Edits to a minibinder against a Stenotrophomonas type 1 fimbrial protein

The target is the type 1 fimbrial protein from Stenotrophomonas.

Target sequence: MNIRALALAGALVLAGESQAQTAQVTFSGNLLPTTCVVNVRTNGGSLGGDGTLVLAPVPAKDLANPGDRTGRRIWQVIVGNDMEQCLAPRVQVGFRNAGKVNAEGRLSNSGTARNVDIVISNAEIGSGNPDIDLTSNKNSQVRDIPPATGWVTLTYASEYYATTRATGGTVATSVQYDLIYP

Starting binder: DDDDYAYYFPMEYENGRYILTIRRTRKDDDDDDDDNYEDLALLDIPEKSYTREEILERVNEFIERAREEAQ

Co-folded model of the target and the binder:
């Protein structure tokens, strides 16, 4: 193919750099054959145990100081359903590193925004919304599965976390998870 | 802190459950950014576990608790 087609493809890449408005976290479930059925509920679309959470473009003005947070979005892991009840008494999501978990227990950004991580926390009211240390799963919630229904919803939040003064840009990161039956 | 934020309480029904979200946006930020919101909390109510009146009571308690925690 001639060089003009390559230049046109390059121009499309530059036009695609409106990706500065793109910010997303992808979730991938590591599901064994004996795992209860699992679905993810996210705002960017989901299929079974996989999903995409879409966040607002990074608002650098709100992420000026270390520890500043903004852009909180809630998402859910649903274990079991009425047709395929989960008989385990309890369940916990175990987050697994897919290359983006950093030493601070947050997700590092592979997009262009600088000095911003994604933090995951429990998002159940009354829990205090503790951050989950993704290196160890410390604070990852454990939920009872009601035997009457055979399913439970685990609710999480994700938000921007400034490591220092953040810049705008794109956000792309990911995490894997499996189910743990304590 | 009601002066800076507008609060929304969208409710959905899915798989026999009512799902209430407490969401807020900044009032004064008149940009066109639909993404300028934060989700504060989510309440998940199994329909078959509660009467209609009990659901309303739990929703009201949840909203009041979320307002207190925002202060």
């Amino acid at each position: 193919m001639n060089i003009r087609a390559l230049a046109l493809a390059g121009a499309l890449v530059l036009a695609g750099e409106s990706q500065a408005q793109t910010a997303q976290v992808t979730f991938s479930g590591n599901l064994l054959p004996t795992t209860c059925v699992v679905n993810v509920r996210t705002n960017g679309g989901s299929l079974g145990g996989d999903g995409t959470l879409v966040l607002a473009p990074v608002p650098a003005k709100d992420l000026a100081n270390p520890g500043d947070r903004t852009g909180r979005r809630i998402w859910q892991v649903i274990v079991g359903n009425d047709m395929e009840q989960c008989l385990a008494p309890r369940v916990q999501v175990g987050f697994r590193n897919a290359g983006k978990v950093n030493a601070e227990g947050r997700l590092s950004n592979s997009g262009t925004a600088r000095n911003v991580d994604i933090v995951i926390s429990n998002a159940e009211i009354g829990s205090g919304n503790p951050d989950i240390d993704l290196t160890s799963n410390k604070n990852s919630q454990v939920r009872d599965i009601p035997p009457a229904t055979g399913w439970v919803t685990l609710t999480y939040a994700s938000e921007y976390y400034a490591t220092t003064r953040a810049t705008g840009g794109t956000v792309a990161t990911s995490v894997q998870y499996d189910l743990i039956y304590p | 802190d009601d002066d800076d934020y507008a609060y929304y309480f969208p409710m959905e029904y899915e798989n026999g459950r009512y799902i209430l979200t407490i969401r807020r946006t900044r009032k004064d930020d008149d940009d066109d950014d639909d993404d300028n919101y934060e989700d504060l909390a989510l309440l998940d109510i199994p329909e078959k576990s509660y009467t209609r009146e009990e659901i309303l009571e739990r929703v009201n308690e949840f909203i009041e608790r979320a307002r207190e925690e925002a202060q």

All structures and effects on binding described here are computed predictions, not laboratory measurements.

1. The first round puts isoleucine in place of the binder's Thr25 and glutamate in place of Asp39. Predicted affinity is higher, and this variant becomes the template, the design on which further edits are made. Glu39, on the fourth strand, keeps aspartate's backbone hydrogen bonds to target Arg72 and its packing on Ile74, while adding contact with Arg73 and a hydrogen bond to the Ile74 backbone. Its longer reach may explain the gain, since position 25 makes no steady contact, but neither edit is tested alone.

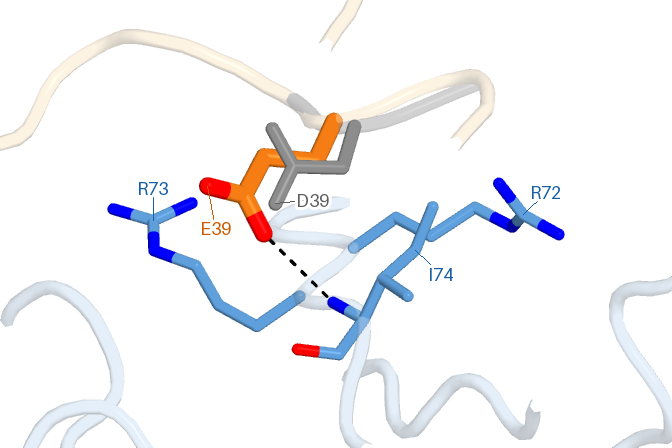
Glutamate (new side chain, orange) in place of Asp39 (old, gray), beside target Arg72, Arg73 and Ile74 (blue). Only one of the repeated predictions is pictured each time, with dashes for its possible hydrogen bonds; some don't hold up in repeat predictions, and the text doesn't count them.

2. With methionine in place of Pro46 and glutamate in place of Arg52, predicted affinity is essentially unchanged, and the template stays. Methionine lies against target Trp151, as proline does, apparently an even exchange of nonpolar surfaces. Position 52, in the helix, has no lasting target contact with either charge.

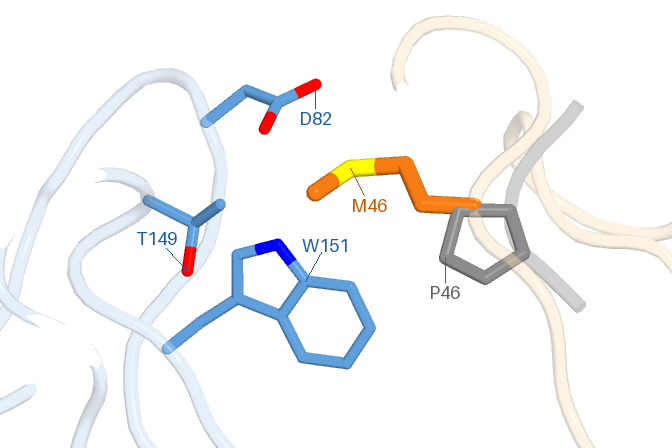
Methionine in place of Pro46, with target Asp82, Thr149 and Trp151.

3. Asparagine in place of Asp35, lysine in place of Leu40 and methionine in place of Glu69 make predicted affinity much lower. The model cannot place this variant reliably. In the template, Asp35 and Leu40 hydrogen-bond through their backbones to target Arg73 and Arg72, respectively, and Glu69 bonds to the backbone of target Gly126. Lysine may be unwelcome near those arginines, and methionine cannot replace glutamate's bond.

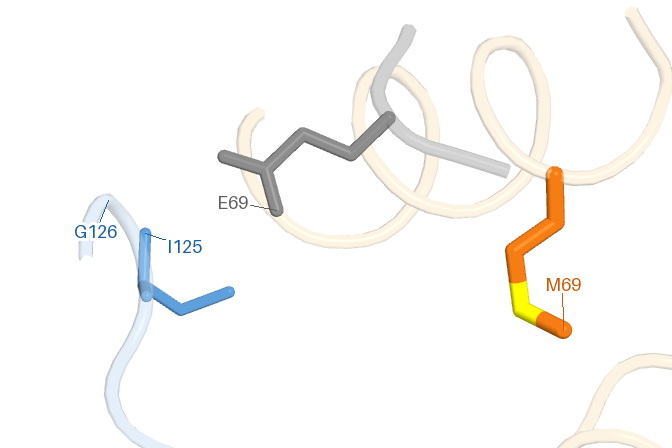
Methionine in place of Glu69, overlaid on the template's pose near target Ile125 and Gly126.

4. This round combines glutamate in place of Asp33, threonine in place of Glu38 and isoleucine in place of Leu42. Predicted affinity is far lower, with no dependable binding position. Template Glu38 rests on target Thr70 and Gly71 and hydrogen-bonds to the Gly71 and Arg72 backbone, while Leu42 covers target Ile74 and Gln76. Both replacements branch close to the backbone and may fit poorly. Asp33 only grazes target Pro57.

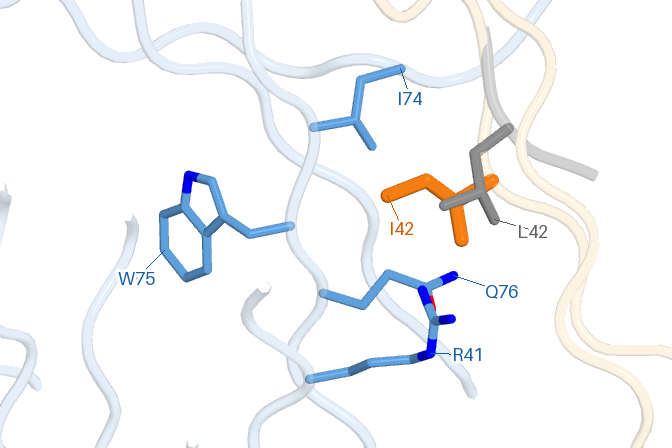
Isoleucine in place of Leu42, overlaid on the template's pose near target Ile74 and Gln76.

5. Given tyrosine in place of both Glu38 and Ala41, predicted affinity is much lower, and the arrangement of the complex is uncertain. Ala41 sits against target Ile125, where a large ring may not fit. Tyr38 removes a negative charge near target Glu159, but also the carboxylate suited to bonding with the target backbone.

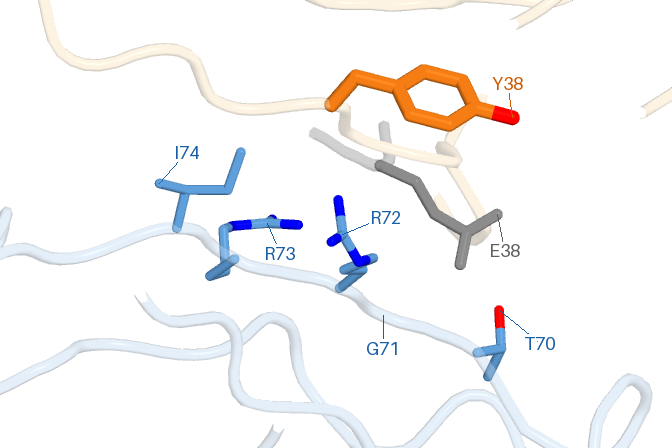
Tyrosine in place of Glu38, overlaid on the template's pose along target Thr70 to Ile74.

6. Glutamate in place of Asp35 and histidine in place of Glu38 leave predicted affinity far lower, without a credible docked structure. The first edit keeps the charge but lengthens a loop residue that touches target Ala56. The second again removes Glu38, whose contacts around target Gly71 may outweigh any repulsion from Glu159.

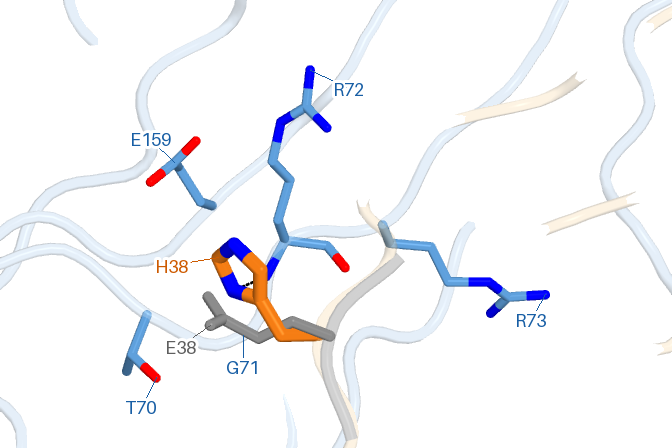
Histidine in place of Glu38, with target Thr70 to Arg73 and Glu159.

7. With valine in place of Asp35 and phenylalanine in place of Glu38, predicted affinity is again much lower and the binder's placement is unresolved. Two acids near target Arg72 and Arg73 become hydrophobic, plausibly a poor match for this polar, positively charged stretch.

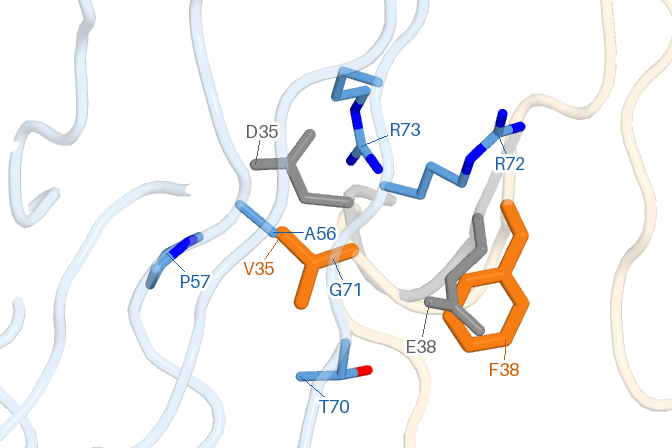
Valine in place of Asp35 and phenylalanine in place of Glu38, overlaid on the template's pose near target Ala56 and Thr70 to Arg73.

8. The edits are methionine in place of Ile19, phenylalanine in place of Glu38 and aspartate in place of Glu39. Predicted affinity is far lower, and no trustworthy complex emerges. Ile19 leans on target Arg41 in the template. Aspartate at 39 is tolerated in the starting design, so suspicion falls mainly on losing Glu38, the change shared by rounds 4 to 8, though never made alone.

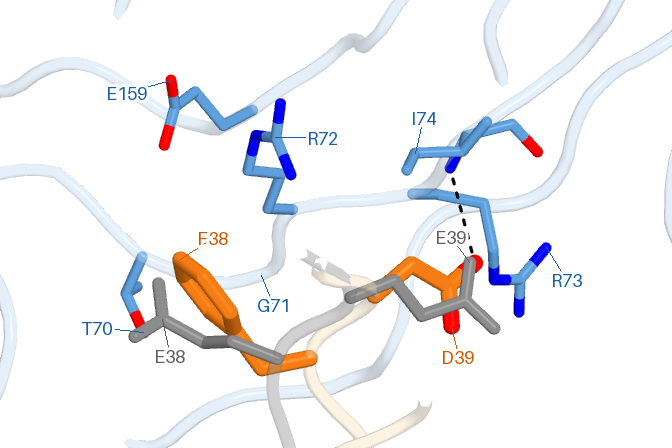
Phenylalanine in place of Glu38 and aspartate in place of Glu39, with target Thr70 to Ile74 and Glu159.

9. Methionine in place of Pro46, leucine in place of Ser49 and glutamate in place of Arg52 make predicted affinity much higher, and this variant becomes the template. It differs from round 2 only by Leu49, which therefore accounts for the gain in this background. Serine makes no steady contact from this loop, whereas leucine meets target Thr149. The binder shifts, and Met46 now touches Thr149 as well as Trp151, suggesting a small hydrophobic cluster. Binder Arg17 trades its hydrogen bond to target Thr153 for one to Gln76 and rests against Thr153, though it also nears the like-charged Arg41.

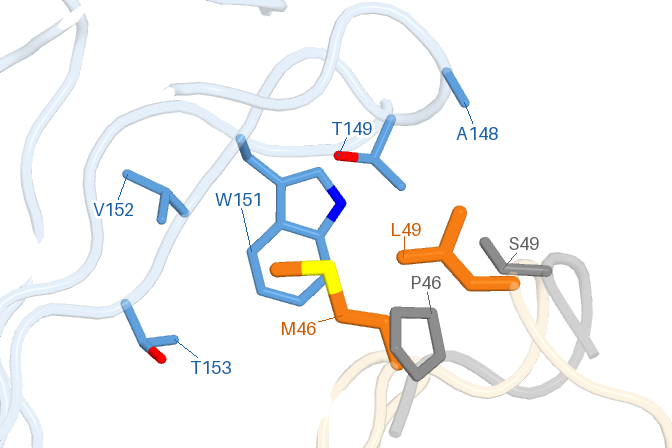
Methionine in place of Pro46 and leucine in place of Ser49, with target Thr149, Trp151 and Thr153.

10. With leucine in place of Met11 and phenylalanine in place of Leu42, predicted affinity is much lower than the new template's, and the model settles on no reliable fit. Met11 has no steady target contact. Leu42 lies on target Ile74 and Gln76, where a rigid ring may be too bulky. Together with round 4, this hints that leucine's shape matters.

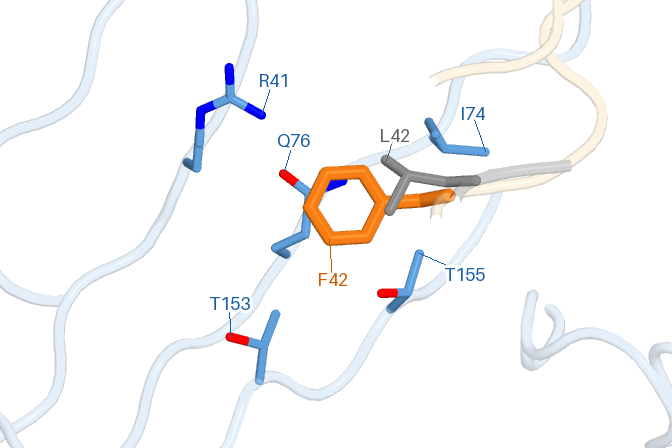
Phenylalanine in place of Leu42, with target Arg41, Ile74 and Gln76.

11. Tyrosine in place of Met11 and glutamine in place of Tyr13, both on the second strand, give lower predicted affinity. The binder moves, and Tyr13's faint contact with target Arg4 disappears. Neither new residue engages the target steadily, so the contacts explain little.

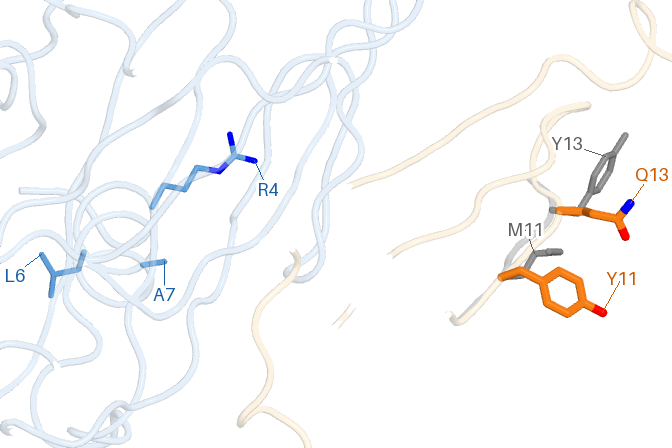
Tyrosine in place of Met11 and glutamine in place of Tyr13, with target Arg4, Leu6 and Ala7.

12. This round puts tyrosine in place of Asp33, leucine in place of Glu39 and phenylalanine in place of Leu56. Predicted affinity is far lower, with the binding geometry in doubt. Asp33 is peripheral and Leu56 has no steady target contact, making Glu39 the likeliest loss. Leucine can neither hydrogen-bond through its side chain nor complement target Arg72 and Arg73.

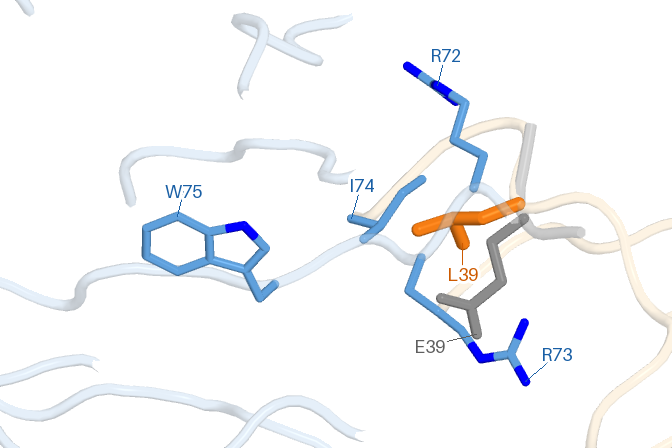
Leucine in place of Glu39, overlaid on the template's pose near target Arg72 to Trp75.

13. Asparagine in place of Ala6, histidine in place of Pro10 and tyrosine in place of Met11 result in much lower predicted affinity. The variant cannot be positioned with any certainty. None of the original residues touches the target steadily, so the cause may lie in the binder's own fold.

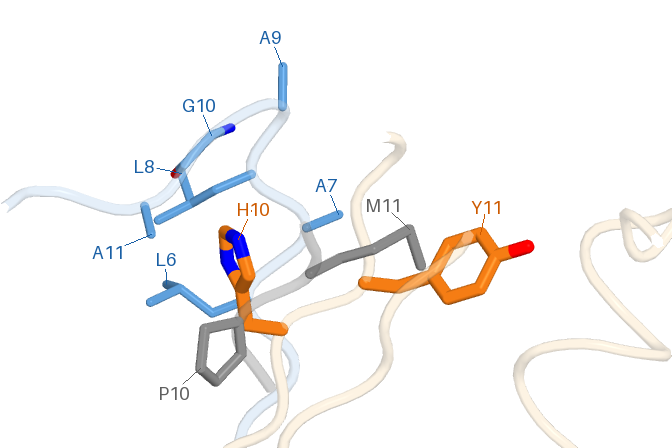
Histidine in place of Pro10 and tyrosine in place of Met11, with target Leu6 to Ala11.

14. With tyrosine in place of Met11 and proline in place of Asp31, predicted affinity is far lower. Neither position holds a target contact before or after, yet the binder shifts. Its Arg17 loses target Gln76 and Thr153, and its Ile19 leaves target Arg41. The effect appears indirect, arising perhaps from the altered strand or a stiffer loop.

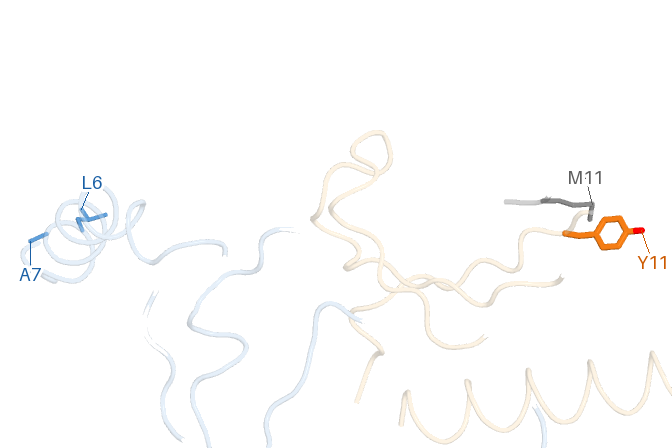
Tyrosine in place of Met11, with target Leu6 and Ala7.

15. Proline in place of Asn36 and phenylalanine in place of Leu43 yield lower predicted affinity. Proline sits more fully on target Ala56 than asparagine does, and phenylalanine keeps leucine's contact with target Ile125. The binder's position changes, but these contacts do not account for the decline.

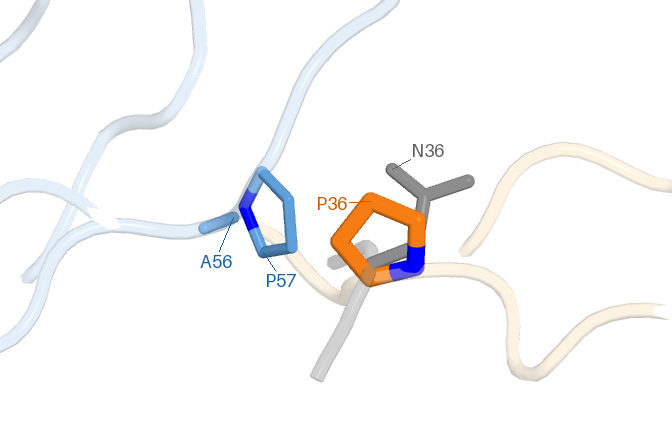
Proline in place of Asn36, with target Ala56 and Pro57.

16. With lysine in place of both Arg17 and Ala41, predicted affinity is much lower, and no convincing pose is found. Arg17 hydrogen-bonds to target Gln76 and lies across Trp151 and Thr153, a role that may need its flat guanidinium group. Ala41 now just brushes target Arg72 and Ile74, so lysine there could add both crowding and repulsion.

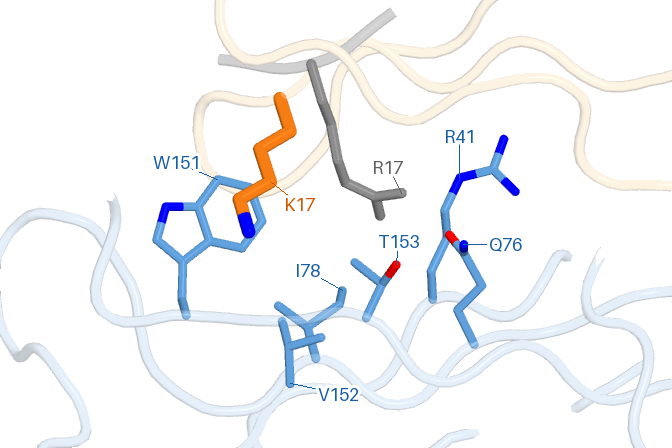
Lysine in place of Arg17, overlaid on the template's pose near target Gln76, Trp151 and Thr153.

17. Glutamate in place of Asp44 and aspartate in place of Met46 make predicted affinity far lower. Asp44 hydrogen-bonds to target Gln76 and Thr153, which the longer glutamate scarcely touches. Asp46 gives up methionine's contacts with target Thr149 and Trp151, as might be expected of a short, charged residue. The binder shifts, Arg17 loses its hold on Gln76 and Thr153, and binder Lys48 loses its salt bridge to target Asp82.

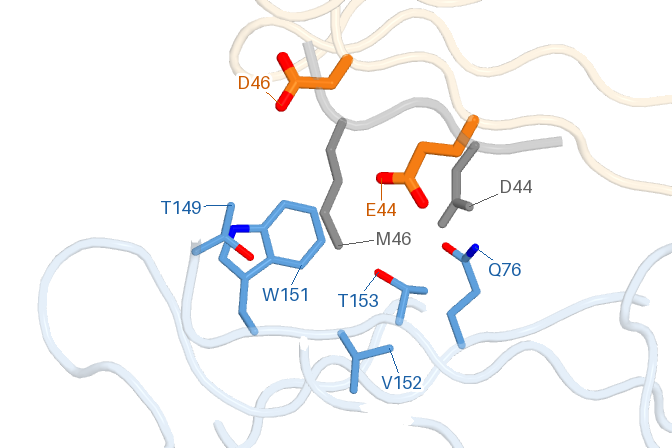
Glutamate in place of Asp44 and aspartate in place of Met46, with target Gln76, Thr149, Trp151 and Thr153.

18. With glutamate in place of Tyr37 and lysine in place of Glu39, predicted affinity is much lower and the docking is unreliable. Tyr37 lies against target Arg73, offering an aromatic surface that glutamate lacks. Lys39 reverses the charge beside target Arg72 and Arg73 and probably repels them.

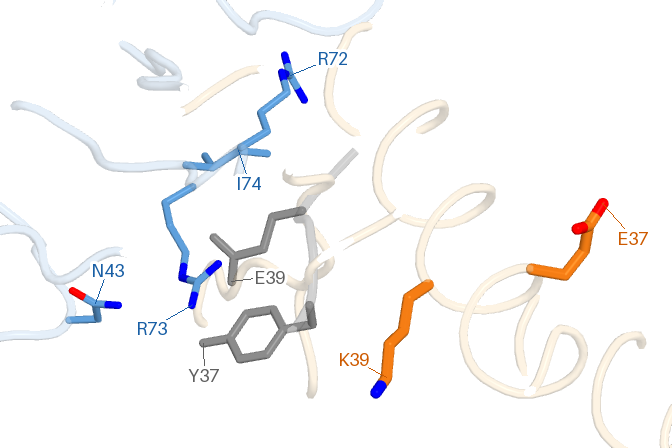
Glutamate in place of Tyr37 and lysine in place of Glu39, overlaid on the template's pose near target Arg72 to Ile74.

The best design is the template from round 9, carrying Ile25, Glu39, Met46, Leu49 and Glu52. Its predicted affinity is much higher than the starting binder's, and its interface is modelled with confidence.

Final binder: DDDDYAYYFPMEYENGRYILTIRRIRKDDDDDDDDNYEELALLDIMEKLYTEEEILERVNEFIERAREEAQ

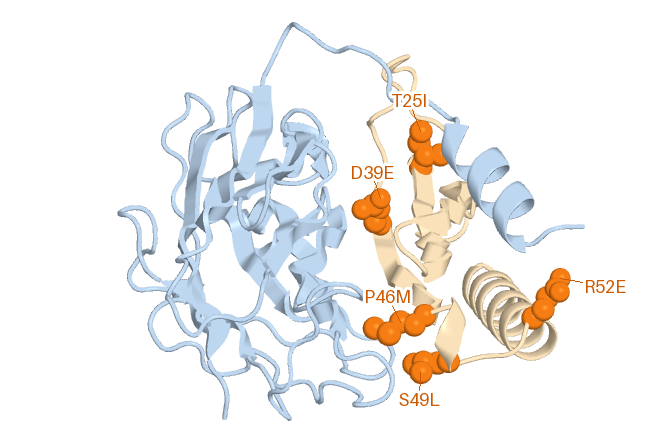
The final complex, with the target pale blue, the binder pale orange and side chains that differ from the start as orange spheres.

The predictions favor a binder whose fourth strand pairs with the target backbone at Arg72, with Tyr37 against target Arg73 and glutamates at 38 and 39. Further along, they favor Leu42 on target Ile74 and Gln76, a small residue at 41, and the short Asp44 together with Arg17 at target Gln76 and Thr153. Nonpolar Met46 and Leu49 suit the target's Thr149 and Trp151 patch, with Leu49 the best-supported single edit. Binder Leu43 and Phe62 cover target Ile125, while Glu12 and Glu14 form salt bridges with target Arg41, Arg26 with Asp62, and Lys48 with Asp82.

The predictions disfavor replacing Glu38, adding positive charge at 39 to 41, reshaping Leu42, lengthening Asp44 and placing an acid at 46. Variants that replace Met11 also fare poorly despite its lack of steady target contact. These cautions all come from combined edits, so the blame on any one position remains an inference.